# Fitting a minibinder to a DUF402 protein

The target is a DUF402 domain-containing protein, or possibly one domain of it, from a Candidatus Bathyarchaeota archaeon. Its site combines helices bearing Arg147, Met151, Leu155, Arg158 and Arg164 with neighboring strands and loops.

Target sequence: MESHQTESYIVVEYVRPPDKISIYNNKLLYLDGRVIVSEGVAHPKRPIMVKDEVILDDGYRVIWFIFKGESYDVGKVYDFKGALKGYYCDIIKPPKIVGPNTLRIVDLFLDLWISTSLDTAILDEEEFEEALEKGWIDDETSADARRKLDMLINLVRRGCFPPRFVTEFNRC

The 78-residue starting binder: NEEEEEKKEQDLLFPLRVLMNNQIFAYQKKKNGDDSDAPTYTFTPAEEELMKEVKAELEKMMGPEKLKDQIKEFQASQ

A model of the two together, with the target as the first chain:
């Protein structure tokens, strides 16, 4: 059992429209007025692949950076041997604090993978198109989500994303 | 036209926030228990170039005083 003096947790209510809710209990690593940093262990139903590479699988450790007021988060992904795999970025509605230890995030179906060599891949584009077609996100929200994704990709190409706070966090 | 201008402004404010957040996060990370020099964050040449480009465009759109106020507000929000 963890010590009360050295361990804190945050609950993340992760909403995927229209009605999917996942609850994550992540170890809190850092908190200030602009960013919440937490650690969780991933349990996807099957390995997530980009080209020929597994980028996320059961047991991978992810350090999540959730920026208050921003429409993205960044997951710093380590495999089960502790090797950095890359960065998993979700396009989201700005996070909402819904309790003293509880954060609500609404996923907008667009995800970006950034490899350690800064190559990018867009994930789940078919789910985004389906969500738009079914009206689970409105046209304005979907257009804004796409614009944010495009801006992130441009920042990666410019050598300005992920933020250095993220890339330098927990360096060994 | 007004809506297009506001969206252009927000599109330019986004990369500015990303760059400025790095500097602010570096200050706050060192605040607790560390008495070394602050700030220690140094922008890379790529970050400096983007900063200059974005600031120049924002200055054209909103003027130097509004831009200065935006940056101060952003820094002061934490």
């Amino acid at each position: 059992m963890e010590s009360h003096q050295t361990e804190s947790y945050i609950v993340v209510e992760y909403v995927r429209p229209p009605d999917k809710i996942s609850i994550y209990n992540n170890k809190l690593l850092y908190l200030d007025g602009r960013v919440i940093v937490s650690e969780g262990v991933a349990h996807p139903k099957r390995p997530i692949m980009v080209k020929d590479e597994v980028i996320l699988d059961d047991g991978y450790r992810v350090i999540w950076f959730i920026f208050k007021g921003e429409s993205y988060d960044v997951g710093k992904v380590y495999d089960f041997k502790g090797a950095l795999k890359g960065y998993y970025c979700d396009i989201i509605k700005p996070p909402k604090i819904v309790g003293p230890n509880t954060l609500r995030i609404v996923d907008l179906f667009l995800d970006l993978w950034i490899s350690t060599s800064l190559d990018t891949a867009i994930l789940d584009e078919e789910e985004f198109e389906e969500a738009l077609e079914k009206g689970w996100i409105d046209d304005e929200t979907s257009a804004d989500a796409r614009r944010k994704l495009d801006m992130l990709i441009n920042l990666v190409r410019r050598g300005c994303f992920p933020p250095r706070f993220v890339t330098e966090f927990n360096r060994c | 036209n007004e809506e297009e201008e506001e969206k252009k402004e927000q599109d330019l404010l986004f990369p500015l926030r990303v760059l400025m957040n790095n500097q602010i996060f570096a200050y706050q990370k060192k605040k607790n228990g560390d008495d070394s020099d602050a700030p220690t964050y140094t922008f890379t040449p790529a970050e400096e170039e983007l900063m200059k480009e974005v600031k120049a465009e924002l200055e054209k759109m909103m003027g130097p005083e509004k831009l200065k106020d935006q940056i101060k507000e952003f820094q002061a929000s934490q």

Every structure and binding effect here is inferred by computation, and none is measured. Each mutant is compared with the parent, the best design so far. Replaced residues belong to the binder, and the partners they touch belong to the target.

## Along the first helix

Binder Asp11 forms a salt bridge with target Arg147 and rests against Met151. What does Asp11Leu do?

Result: Predicted affinity decreases, so the parent stays. Leucine touches both partners but cannot pair with arginine's charge, which probably explains the loss.

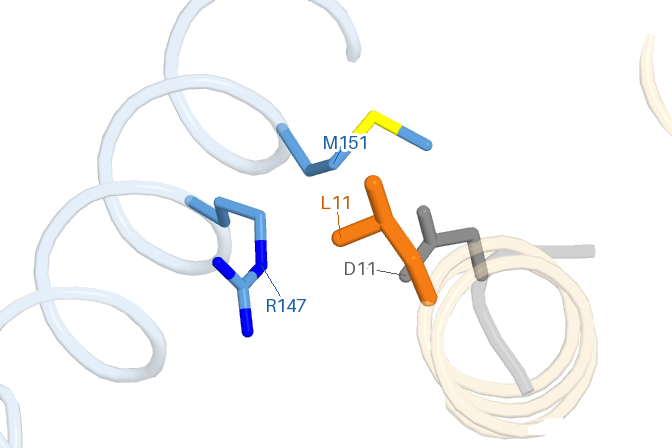
Asp11Leu beside Arg147 and Met151, with the old side chain gray, the new one orange and target residues blue. Here and below, any dashes link polar atoms that lie close in one sampled model; the text follows the consensus of the predictions, so the two can differ.

Asn21 hydrogen-bonds to Arg34, while Leu19, Phe43 and Ala46 graze Cys160, Arg164 and Arg158/Cys160, respectively. How does Leu19His + Asn21Gln + Phe43Asp + Ala46Leu fare?

Result: It ranks far lower and is dropped. The model cannot place it reliably, leaving no contacts to explain why.

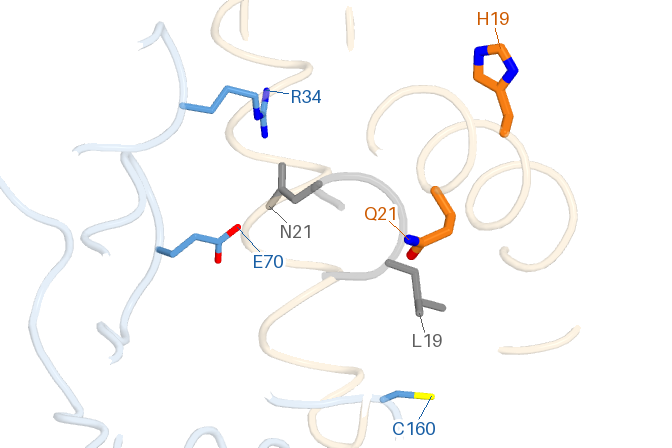
Asn21Gln and Leu19His, overlaid on the parent's pose near Arg34, Glu70 and Cys160.

Phe14 nestles among Tyr72, Lys148, Met151 and Leu152. Phe25 meets Arg34, Val35, Phe67 and Phe165, Asn21 bonds to Arg34, and Glu47 touches Cys160. What follows from Phe14Trp + Asn21Glu + Phe25Ile + Glu47Asp?

Result: Binding is predicted to weaken greatly, and the parent remains. With the pose uncertain, no single replacement can be blamed.

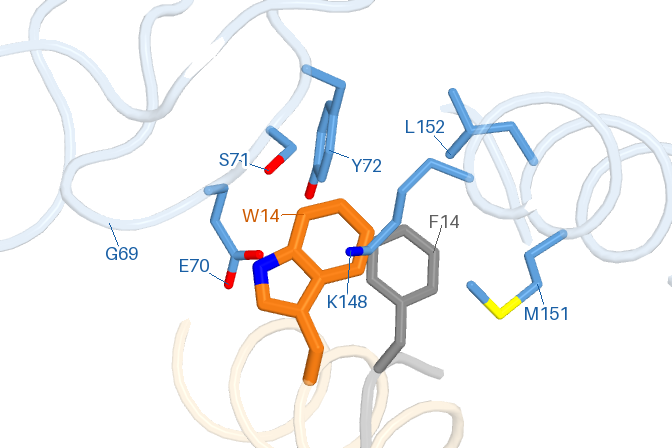
Phe14Trp, overlaid on the parent's pose near Tyr72, Lys148, Met151 and Leu152.

Asp11 pairs with Arg147, Ile24 leans on Arg34, and Ala46 and Glu49 skim Arg158. What about Asp11Tyr + Ile24Leu + Ala46Leu + Glu49Ala?

Result: This mutant is far less likely to bind, by the model, and is discarded. It has no dependable placement, perhaps partly because it loses the Asp11 charge.

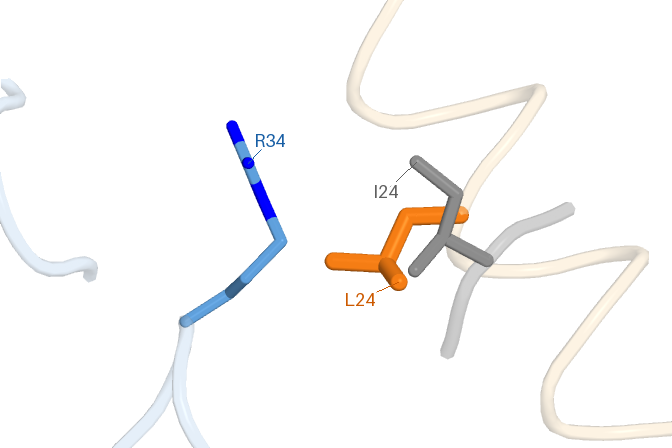
Ile24Leu, overlaid on the parent's pose beside Arg34.

Arg17 forms a salt bridge with Glu70, as Asp11 does with Arg147, and Gln28 touches Asp32. Where does Asp11Asn + Arg17Glu + Gln28Met rank?

Result: Far below the parent, which stays. No trustworthy pose emerges, but removing both charge pairs and facing Glu70 with another acid is a plausible cause.

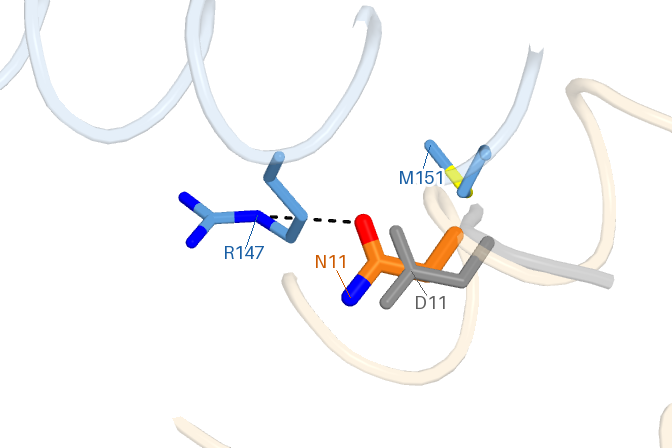
Asp11Asn beside Arg147 and Met151.

## The second helix and its surroundings

Val18 lies against Leu155, Glu47 touches Cys160, and Glu53 pairs with Arg158. How does the model treat Val18Asn + Glu47Asp + Glu53Arg?

Result: Predicted affinity decreases sharply, and the mutant is set aside. Its position is unresolved; a polar group against leucine and an arginine facing arginine could both hurt.

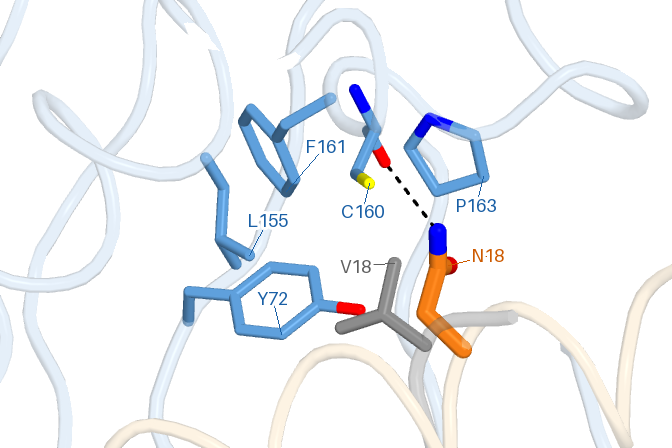
Val18Asn among Tyr72, Leu155, Phe161 and Pro163.

Phe14 fills the pocket by Tyr72, while Ala46, Glu47 and Glu53 line the Arg158/Cys160 patch. What happens with Phe14Tyr + Ala46Leu + Glu47Lys + Glu53Arg?

Result: The modelled interface deteriorates badly, leaving no credible pose, and the parent stands. Turning acids into bases near target arginines may cause repulsion.

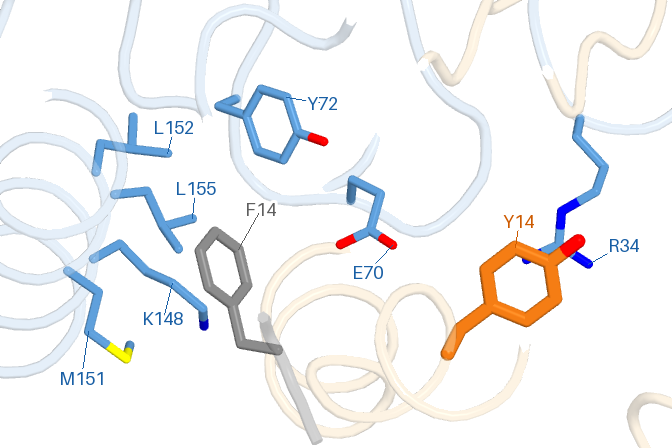
Phe14Tyr, overlaid on the parent's pose near Tyr72, Met151 and Leu152.

## The loop and the flanking helices

Asn21 bonds to Arg34. In the binder's loop, Tyr41 rests on Arg164 and Thr42 bonds to it through the backbone. What does Asn21Met + Tyr41Phe + Thr42Pro bring?

Result: The modelled interface improves, making this the new parent. Met21 lies against Arg34, Phe67 and Pro163, Phe41 adds Glu168, and Pro42 keeps the backbone bond. Broader nonpolar contact may help, though the replacements were not tested separately.

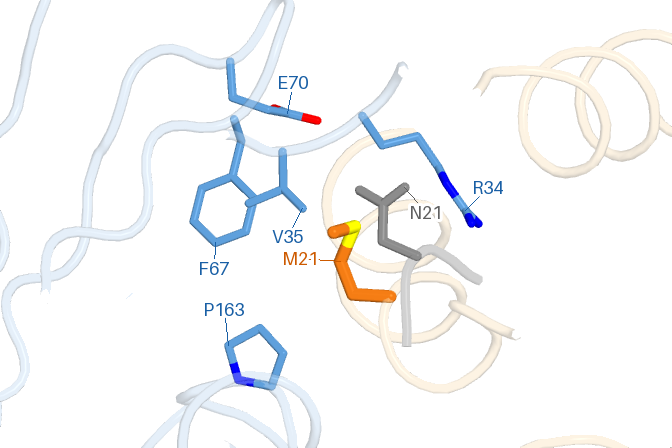
Asn21Met among Arg34, Phe67 and Pro163.

Binder Leu50 sits against Arg158 and Cys160. Does Leu50Tyr change anything?

Result: Predicted affinity is essentially unchanged, so leucine stays. Tyrosine also reaches Leu155 and hydrogen-bonds to Asn154, but these additions bring no clear gain.

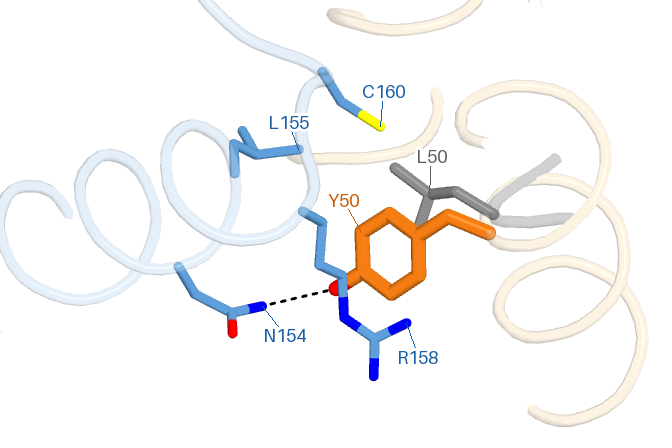
Leu50Tyr near Asn154, Leu155, Arg158 and Cys160.

In this parent, Phe25 has no consistent partner. What is the effect of Phe25His?

Result: It ranks about level and is not kept. Histidine only brushes Phe165, suggesting that neither ring contributes much here.

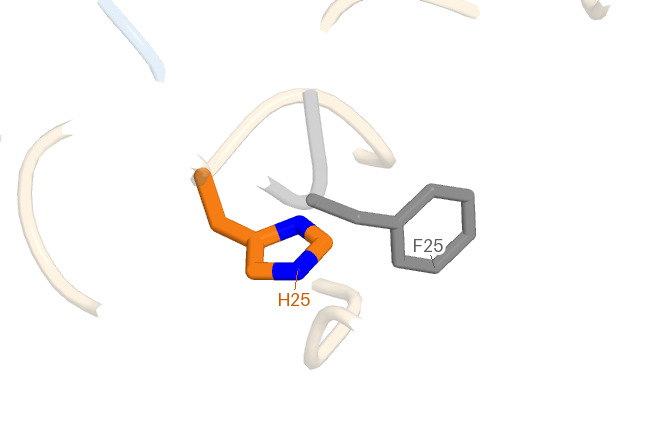
Phe25His, with the old binder overlaid on the new pose and no target residue close enough to draw.

Arg17 pairs with Glu70, Asn22 bonds to Arg164's backbone, and Gln78 makes a backbone bond with Gly33. How does Arg17Lys + Asn22Glu + Gln78Asn compare?

Result: It is predicted to weaken binding and is dropped. Lys17 keeps the salt bridge, but both hydrogen bonds disappear. Glu22 merely rests on Arg164, perhaps being too long to engage its backbone.

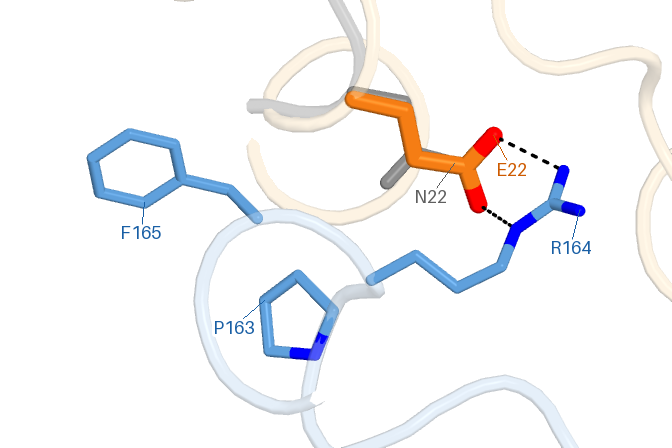
Asn22Glu beside Pro163, Arg164 and Phe165.

Lys7 sits near the like-charged Arg147, and Tyr27 touches Tyr30 and Phe169. Glu47 now pairs with Arg164, while Glu49 skims Arg158. What comes of Lys7Met + Tyr27Trp + Glu47Val + Glu49Gln?

Result: The mutant ranks much lower, cannot be docked convincingly and is discarded. Losing Glu47's salt bridge might contribute.

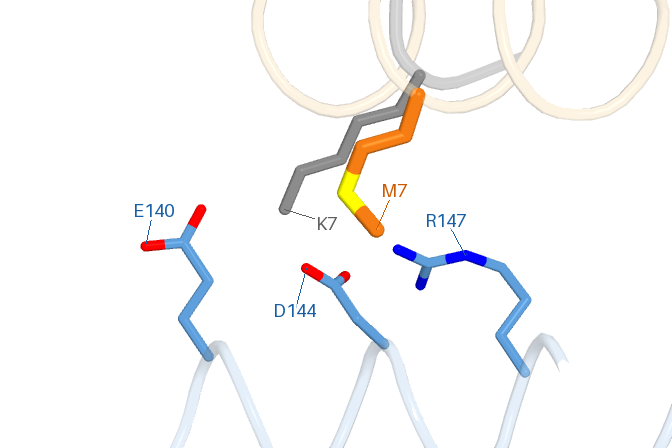
Lys7Met, overlaid on the parent's pose near Glu140, Asp144 and Arg147.

Binder Lys31 makes no lasting contact with the target. Does Lys31Gln matter?

Result: Predicted affinity holds steady, and the parent is retained. Glutamine finds no regular partner either, which likely explains the indifference.

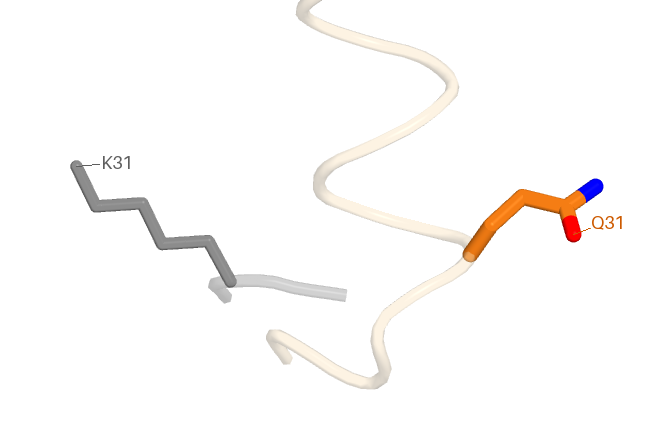
Lys31Gln, with the old binder overlaid on the new pose and no target residue near enough to show.

Ile24 touches Tyr30, Arg34 and Phe165, Phe41 meets Arg164 and Glu168, and Leu50 meets Arg158 and Cys160. What about Ile24Tyr + Phe41Tyr + Leu50Arg?

Result: By the model, binding becomes much less likely, so the parent stays. The pose is unreliable. Since the starting design accommodated Tyr41, bulk at 24 or positive charge near Arg158 seems more suspect.

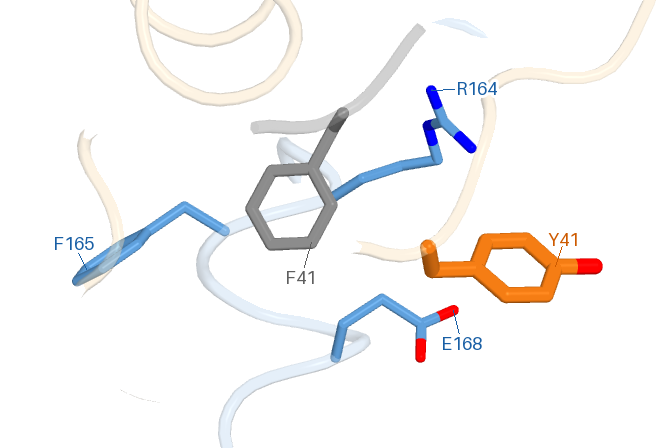
Phe41Tyr, overlaid on the parent's pose near Arg164, Phe165 and Glu168.

## The middle of the binding face

Pro15 touches Leu155, Asn22 bonds to Arg164's backbone, Phe43 grazes Arg164, and Leu50 meets Arg158 and Cys160. How does Pro15Leu + Asn22Asp + Phe43Tyr + Leu50Tyr perform?

Result: Predicted affinity increases, and all four are carried forward. Leu15 spans Met151 and Leu155. Asp22 bonds to the backbones of Arg164 and Phe165 and forms a salt bridge with Arg164. Tyr43 stays peripheral, and Tyr50, neutral alone earlier, bonds to Asn154. Positions 15 and 22 are thus plausible, unproven sources of the gain.

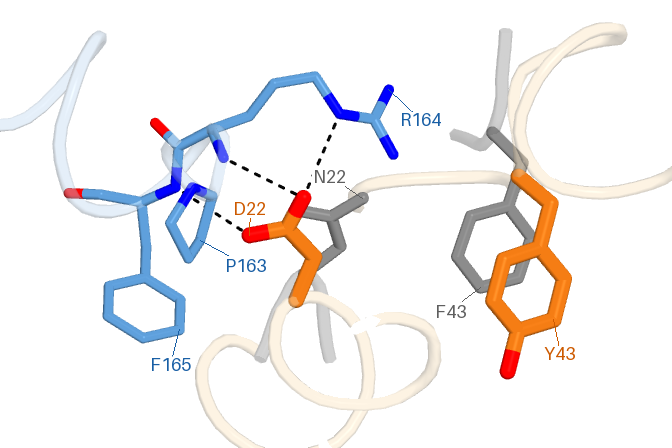
Asn22Asp and Phe43Tyr near Pro163, Arg164 and Phe165.

Binder Phe25 now rests against Tyr30 and Phe165. What does Phe25Leu do?

Result: It is predicted to strengthen binding and becomes the parent. Leucine contacts Arg34, Val35 and Phe165. A branched nonpolar side chain may fit this patch better than the phenylalanine or histidine ring.

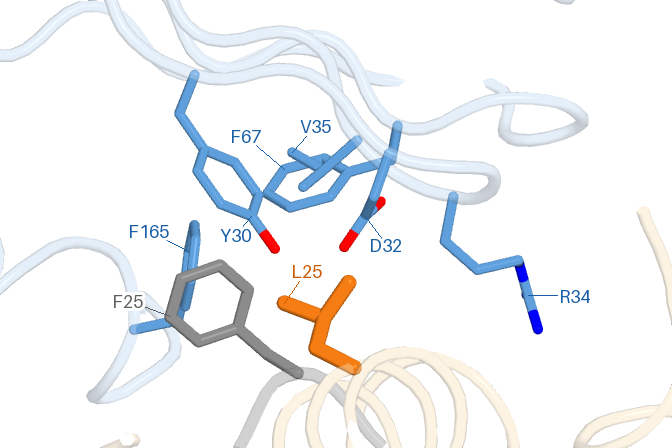
Phe25Leu near Tyr30, Arg34, Val35 and Phe165.

Pro42 hydrogen-bonds to Arg164 through its backbone. What happens when Pro42Thr restores the original residue?

Result: The ranking hardly moves, and proline stays. Threonine makes the same bond, so the side chain probably matters little.

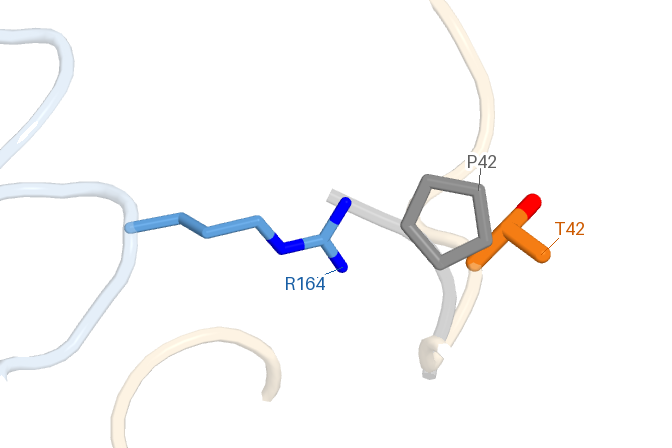
Pro42Thr beside Arg164.

Phe14 still sits among Tyr72, Lys148, Met151 and Leu152. How does Phe14Trp fare alone?

Result: The modelled interface is about as good as the parent's, and phenylalanine remains. Tryptophan keeps those partners and bonds to Ser71, while binder Val18 loses Leu152. The pocket apparently accepts either ring.

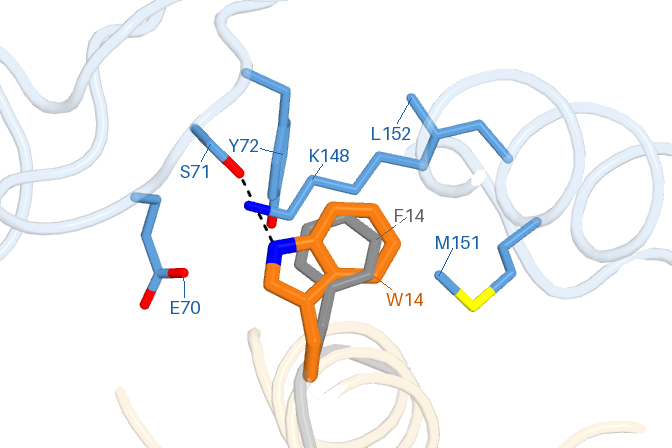
Phe14Trp among Ser71, Tyr72, Lys148, Met151 and Leu152.

## What the target wants

The best design carries Pro15Leu + Asn21Met + Asn22Asp + Phe25Leu + Tyr41Phe + Thr42Pro + Phe43Tyr + Leu50Tyr. It ranks far above the start, with a confidently predicted interface.

Final sequence: NEEEEEKKEQDLLFLLRVLMMDQILAYQKKKNGDDSDAPTFPYTPAEEEYMKEVKAELEKMMGPEKLKDQIKEFQASQ

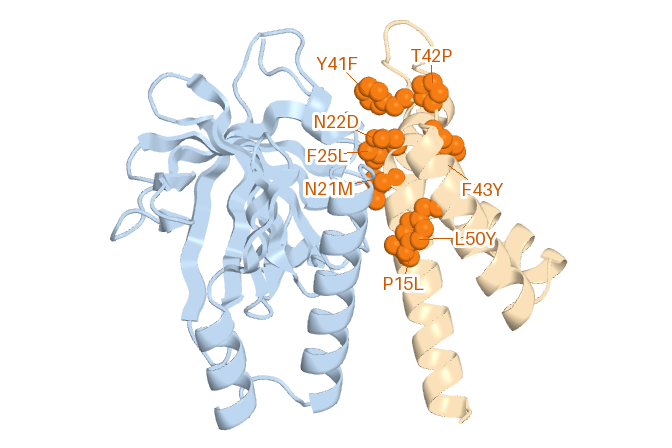
The final complex, with the target pale blue, the binder pale orange and side chains differing from the start as orange spheres.

The predictions favor a nonpolar stripe along the binder's first helix. It has an aromatic ring at 14 and aliphatic residues at 15, 18 and 19, covering target Tyr72, Met151, Leu152 and Leu155. It continues with methionine at 21 against Phe67 and Pro163, and leucine at 25 against Val35 and Phe165.

Around that stripe, the favored design matches charges: binder Asp11 with target Arg147, Arg17 with Glu70, Asp22 and Glu47 with Arg164, and Glu53 with Arg158. The binder's loop holds Arg164 through backbone bonds at 41 and 42, while positions 31, 42 and 50 tolerate the alternatives tried singly.

The model argues against removing the acid at 11. More tentatively, because the replacements came in groups, it disfavors a polar residue at 18, glutamate at 17 or 22, and positive charges at 47, 50 or 53.